# Editing an antibody against a Rieske domain protein

A tyrosine on a strand of the target lay against the third hypervariable loop of the antibody's light chain, in a site that mixed acidic side chains with hydrophobic loop residues. The target was a Rieske domain-containing protein from Gemmatimonadota, and the binder was an antibody Fv.

Target sequence: MRWRRNYDMVDQNQSHVWTRVAGLDQCAPGNLLGVEADGLRIVLANVDGTIYALEDQCSHQDLPLSDGYLEDDQVECIYHGARFDACTGTATALPGIKPVTTFNVDIRGGDIYVEIAG

Starting design: VH: QVQLVQSGAEVKKPGASVKVSCKASGYTFSIPIDHWVRQAPGQGLEWMGRIIFSSGVTKYAPRLQDRVTMTRDTSTSTVYMELSSLRSEDTAVYYCARLEYDPSRPGIEELYWGQGTTVTVSS VL: DVVMTQSPLSLPVTLGQPASISCKSSQSLRQSVTSSKLNWFQQRPGQSPRRLIYKSSNRDSGVPDRFSGSGSGTDFTLKISRVEAEDVGVYYCMQDQRFPLTFGQGTRLEIK

A model of the two together, with the target as the first chain:
Amino acid sequence: MRWRRNYDMVDQNQSHVWTRVAGLDQCAPGNLLGVEADGLRIVLANVDGTIYALEDQCSHQDLPLSDGYLEDDQVECIYHGARFDACTGTATALPGIKPVTTFNVDIRGGDIYVEIAG
Amino acid sequence: QVQLVQSGAEVKKPGASVKVSCKASGYTFSIPIDHWVRQAPGQGLEWMGRIIFSSGVTKYAPRLQDRVTMTRDTSTSTVYMELSSLRSEDTAVYYCARLEYDPSRPGIEELYWGQGTTVTVSS
Amino acid sequence: DVVMTQSPLSLPVTLGQPASISCKSSQSLRQSVTSSKLNWFQQRPGQSPRRLIYKSSNRDSGVPDRFSGSGSGTDFTLKISRVEAEDVGVYYCMQDQRFPLTFGQGTRLEIK
């Protein structure tokens, strides 16, 4: 992949930055890893070699998803038993559970970058 | 406080099945996750699996996956663990354990244990 | 499976003296920069297990402050600052980073 995503951005009081959050070797397949970028708590999920990034909160806030488990492509919260699709952030168990925000991921030279809106 | 009361001791023949119950009482703050752990005589602890009480979604230890079934009955606040095709090495004390989150104490999680159920498989 | 290795397996201690138990995992248990998914359990003779420590260093509810956990990644320690008679039992580490959840072999603590 030679081209970077999101370079067609226009300067209109909104900026997006790519932030290095971890080395790829720090988030092995099947693992979750909690990281921080620009004050945001983010959980990385390695689904069979593909890294996804979600807001590190279960349900509403302050309950980290990174305390939980990754089972296949589902992130399981130990606090509420809710399950979320790692790619889309959508709840996959109970109706009425709000989705978790996701972030774009780019792997650069063995490092994991996440796109954060400023 | 949550209290977990398990069904009584069982004596089984090889090849039979056993179903152990674990009844929860007391106030619950969140959606519980119930684990099962066993301990053979003189041995350490072995995790068997867990069930998410609200949805019934399970995850089992691979060694037991083809023989263990966990279910729950939301109307009686009871979880069950059934182990089939019993062998002498399944002789153990079987524990249920419930993980809950207390919203009145942010960041604090509680783990409650049943009293254990002895299952003896005579060879 | 993540292999959990405890040492020592037998720990005779003089009453009132400190005790230290080591636990090593076959792979990293890091949950975040500051936290690892490592738990410590106590099992007194004839009783159900009781969690002492979760997320490597957080004491569970009702656990005396003479118990402390430390370590990160793959190497962890449970310390008892002054052993009391009621501390007799078997201590287990357990990881909850990956399924299946796995325990160490246990460390039997005895009073000399």

Every structure and outcome here was computed, and none was measured at the bench. Binder residues are marked heavy or light, and all others belong to the target. Numbering runs sequentially along each chain and follows no antibody scheme. Each variant was built from, and compared with, the best design so far, called the incumbent.

## 1. Heavy Y101F / light D96N

Heavy Y101F / light D96N ranked level with the starting design, which remained the incumbent. Phenylalanine at heavy 101 rested against target L63 and Y79 as tyrosine had, suggesting that the hydroxyl contributed little. Light 96 only grazed Y69 with either side chain.

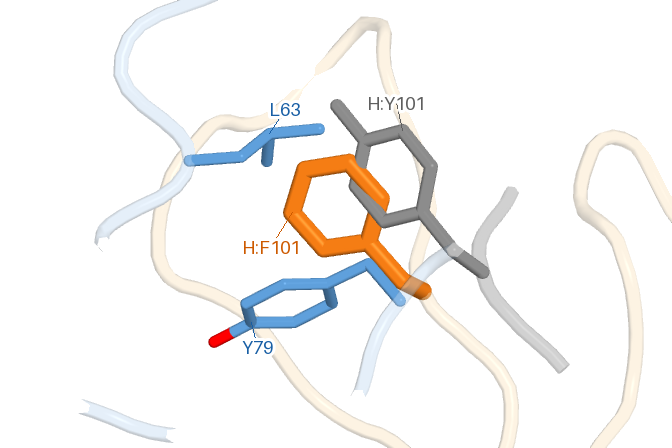
Heavy Y101F beside target L63 and Y79, with the old side chain in gray, the new one in orange and target residues in blue. In every panel, a dashed line is a polar contact in that particular model; only those that persist from model to model count as bonds in the text.

## 2. Heavy K59Q / light K55N

Heavy K59Q / light K55N brought a large predicted loss and was discarded. Heavy K59 had formed a salt bridge with target E71, and light K55 another with D67. The variant could not be placed reliably, so its contacts were unknown. Removing both positive charges plausibly cost too much attraction to this acidic surface.

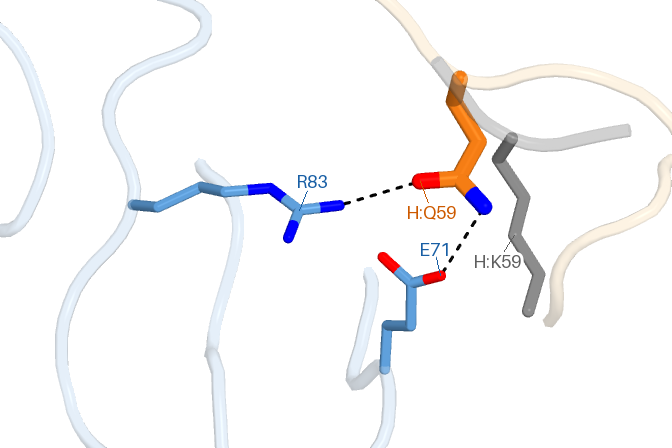
Heavy K59Q with target E71 and R83.

## 3. Heavy I52N/Y101K

The calculation disfavored heavy I52N/Y101K, and the incumbent stayed. Heavy I52 had scarcely reached G81, whereas asparagine hydrogen-bonded to the H80 backbone. Heavy K101 kept the packing against L63 and Y79 and added a salt bridge to D67, while light Q97 gained a bond to the L32 backbone. These added contacts did not explain the loss.

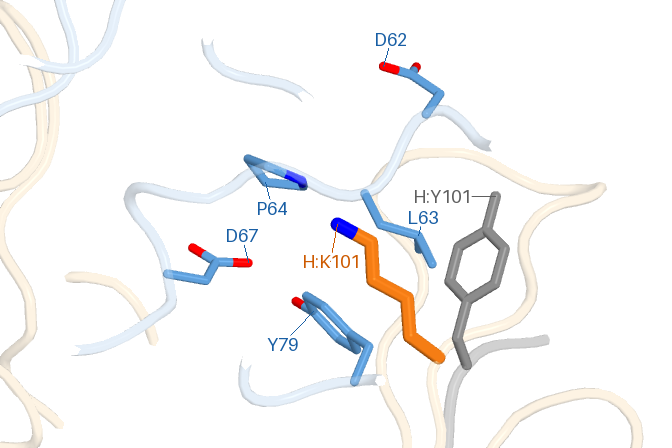
Heavy Y101K near target L63, D67 and Y79, with the old binder laid onto the new pose.

## 4. Heavy I52V / light K37E

With heavy I52V / light K37E, the design ranked far lower and was dropped. No dependable pose emerged. Light K37 had lain against D67 and hydrogen-bonded to the backbones of S66 and G68. Glutamate cannot donate such bonds and might repel D67, although the trimming of heavy 52, beside G81, was not tested separately.

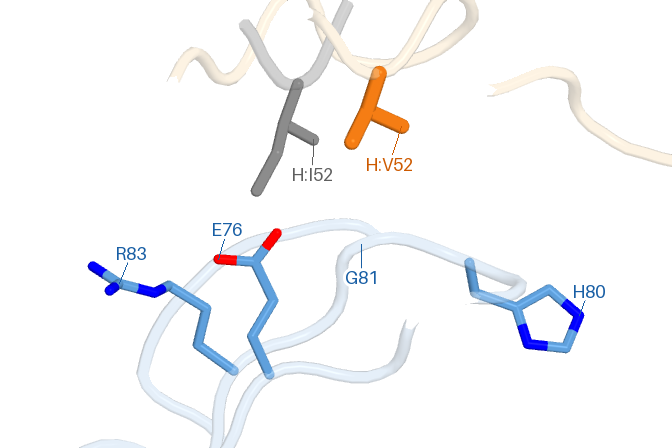
Heavy I52V with target E76, H80, G81 and R83.

## 5. Heavy S30T/Y101R / light R98Q/F99L

Heavy S30T/Y101R / light R98Q/F99L left the ranking essentially unchanged and was not adopted. Heavy R101 gave up L63 but paired with D67 and hydrogen-bonded to Y79, against which it still lay. Light Q98 exchanged arginine's contacts with P29 and G30 for a hydrogen bond to N31. Light L99 stayed against Y69, and heavy 30 had no lasting contact in either form.

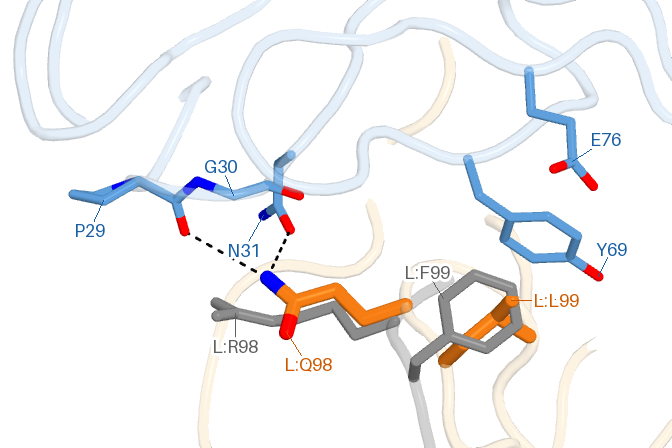
Light R98Q/F99L with target P29, G30, N31 and Y69.

## 6. Light Q97I/R98Q

Light Q97I/R98Q gave a predicted gain and became the incumbent. Isoleucine packed against N31, as glutamine had. Light Q98 lost arginine's contact with G30 but kept the hydrogen bond to the P29 backbone and added one to N31. Elsewhere, heavy S55 bonded to the H80 backbone and light Q31 to the S66 backbone, while light K37 let go of S66, D67 and G68. A nonpolar side chain next to a neutral amide may have suited the surface around N31.

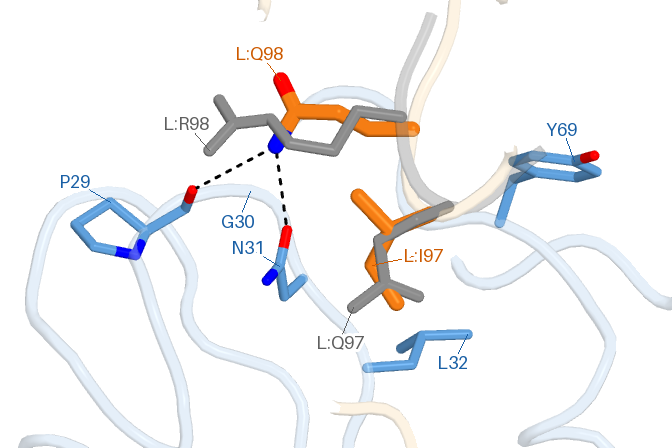
Light Q97I/R98Q with target P29, G30, N31 and L32.

## 7. Light Q27Y/S32F

The modelled interface deteriorated with light Q27Y/S32F, so neither edit was kept. Light Y27 leaned on A28 but sacrificed glutamine's hydrogen bond to the P29 backbone. Light F32 pressed against G34 and R41, where serine had only brushed L33 and G34. The added aromatic bulk may have been a poor trade for that bond.

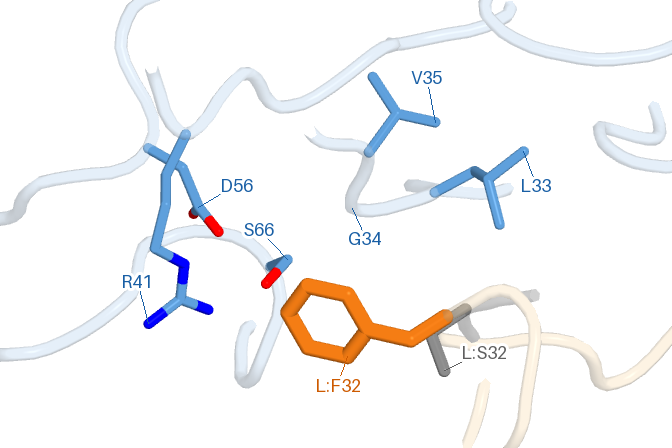
Light S32F with target L33, G34 and R41.

## 8. Heavy K59I / light Q31N

Heavy K59I / light Q31N made no appreciable difference to the ranking, and the incumbent stood. Heavy I59 still touched E71, without the salt bridge. Light N31 kept its bonds to the G34 and S66 backbones but lost the one to D67. The pose also shifted: heavy I31 moved from Y79 to H80, heavy I52 moved from H80 to G81, heavy S55 released H80, and heavy R50 approached the like-charged R83. The rearrangement may have offset the lost bonds.

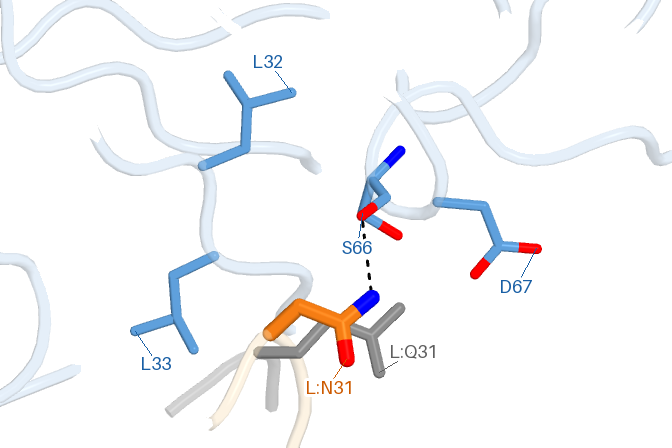
Light Q31N with target L32, L33, S66 and D67.

## 9. Heavy K59R / light R30Y

Heavy K59R / light R30Y was favored by the calculation and carried forward. Heavy R59 preserved the packing and salt bridge with E71, despite lying near the positive R83. Light Y30 lay against Q26 and no longer against L33. Light S28 gained a hydrogen bond to the Q26 backbone, and the light D96 backbone gained one to Y69, while light Q31 lost its bond to S66. Either edit, or both, could have been responsible.

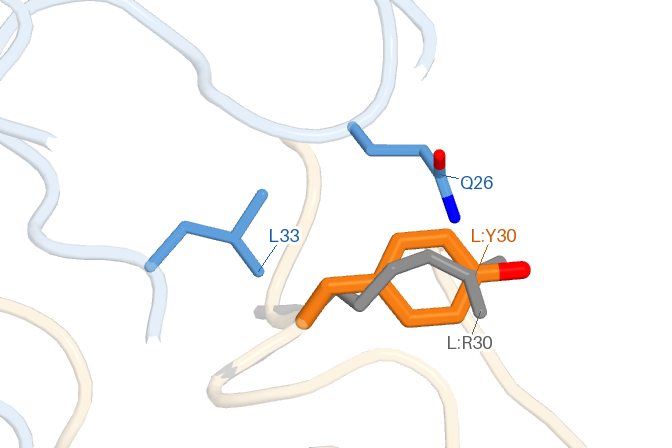
Light R30Y with target Q26 and L33.

## 10. Light I97Q/F99L

Light I97Q/F99L ranked lower and was set aside. The side chains still packed against N31 and Y69 respectively, and glutamine added a bond to the L32 backbone. Light K37 and Q98 picked up contacts, but heavy R59 lost its packing against E71 and light S28 its bond to Q26. Burying a polar amide may have cost more than its new bond repaid.

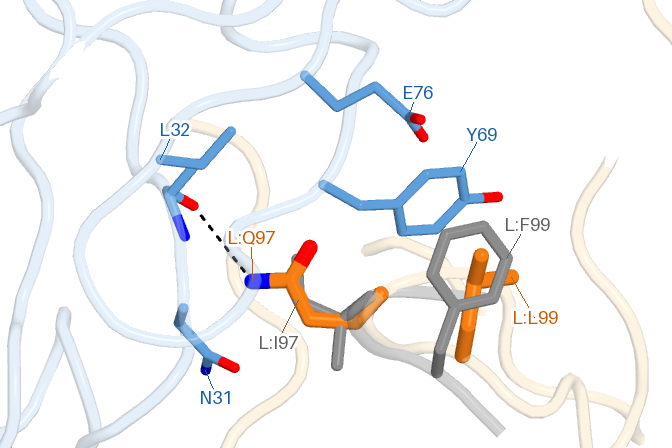
Light I97Q/F99L with target N31, L32, Y69 and E76.

## 11. Light Q98R/F99L

A predicted loss followed light Q98R/F99L, leaving the incumbent in place. Arginine retained the bond to the P29 backbone and touched G30, but gave up the hydrogen bond to N31. Leucine remained against Y69, though the light D96 backbone no longer bonded to that tyrosine. Either missing bond might have mattered.

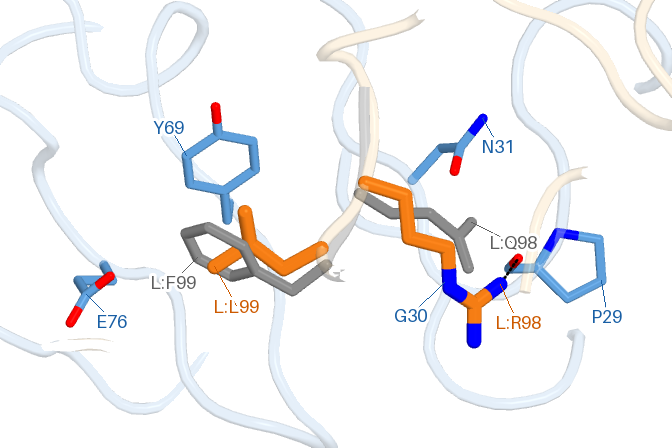
Light Q98R/F99L with target P29, G30, N31 and Y69.

## 12. Heavy Y101H / light I97Q

Heavy Y101H / light I97Q was strongly disfavored by the calculation and rejected. Histidine still met L63 and Y79, and glutamine added a hydrogen bond to its packing against N31. Light K37 regained its bonds to S66 and G68, but light S28 lost those to Q26 and N31, and light D96 lost its bond to Y69. The cost may therefore have arisen beyond the edited side chains.

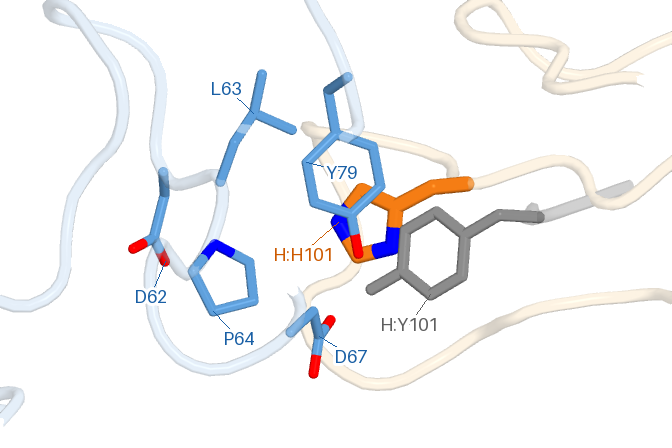
Heavy Y101H with target L63, D67 and Y79.

## 13. Heavy I33T/S104D / light F99L/L101W

The modelled interface improved with heavy I33T/S104D / light F99L/L101W, which became the incumbent. Light W101 hydrogen-bonded to Y69, where leucine had offered only packing, and light L99 stayed against the same ring. Heavy T33 largely withdrew from I78, and heavy 104 remained without a stable contact. Light S28 settled against Q26, while heavy Y101 left L63. The tryptophan bond was a plausible contributor, but no variant isolated it.

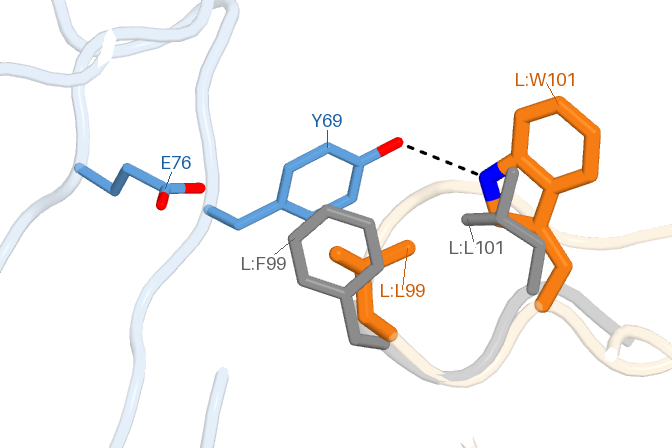
Light F99L/L101W with target Y69 and E76.

## 14. Heavy R59K / light I97Q

Heavy R59K / light I97Q ranked far below the incumbent and was not kept. Lysine maintained the packing and salt bridge with E71 and avoided arginine's closeness to R83. Glutamine stayed against N31 and bonded to the L32 backbone. Nothing in these contacts accounted for so large a predicted loss.

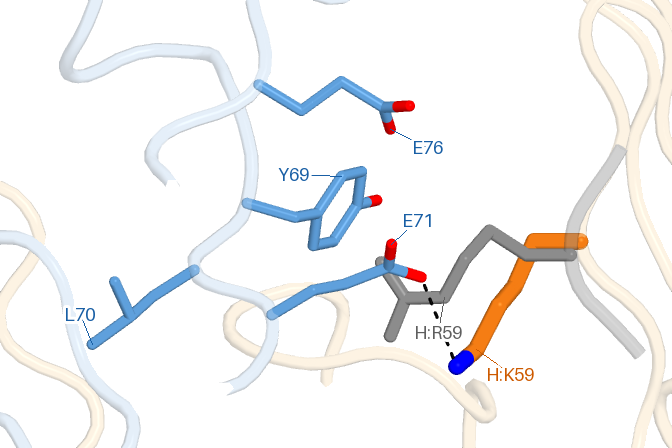
Heavy R59K with target Y69, E71 and E76.

## The resulting design

Variant 13 was the best overall, ranking far above the start with a confidently predicted interface. It carried heavy I33T/K59R/S104D and light R30Y/Q97I/R98Q/F99L/L101W.

Final design: VH: QVQLVQSGAEVKKPGASVKVSCKASGYTFSIPTDHWVRQAPGQGLEWMGRIIFSSGVTRYAPRLQDRVTMTRDTSTSTVYMELSSLRSEDTAVYYCARLEYDPDRPGIEELYWGQGTTVTVSS VL: DVVMTQSPLSLPVTLGQPASISCKSSQSLYQSVTSSKLNWFQQRPGQSPRRLIYKSSNRDSGVPDRFSGSGSGTDFTLKISRVEAEDVGVYYCMQDIQLPWTFGQGTRLEIK

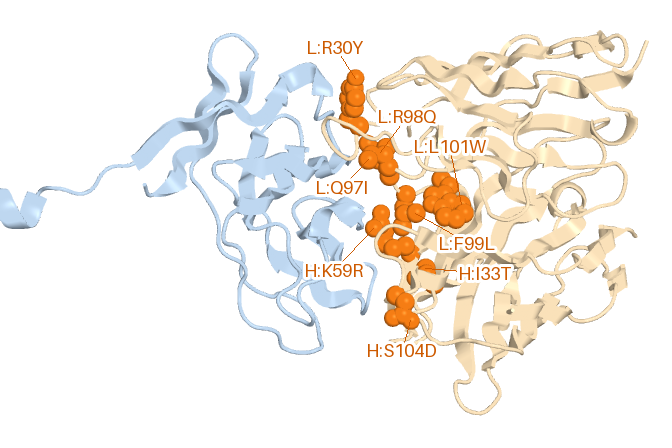
The whole final complex, with the target in pale blue, the binder in pale orange and side chains that differ from the start as orange spheres.

## What this target wants

The predictions favored a light chain fitted closely around target N31 and Y69. At N31, that meant nonpolar isoleucine at light 97 and hydrogen-bonding glutamine at light 98. At Y69, it meant a hydrophobic side chain at light 99 and, in the best design, a tryptophan donor at light 101. Light Q27, S28 and Q31 bonded to the target backbone, and light Y30 covered Q26. On the heavy chain, the favored design set arginines at 50 and 59 against E76 and E71, and an aromatic ring at 101 against Y79.

Because edits always came in groups, preferences at single positions remained inferences. The most consistent warning was against restoring glutamine at light 97, since every variant that did so ranked lower. The predictions also disfavored combinations that placed an acid at light 37 near D67, neutralized heavy 59 and light 55 together, or put aromatic rings at light 27 and 32. An extra hydrogen bond or salt bridge was no guarantee of a predicted gain.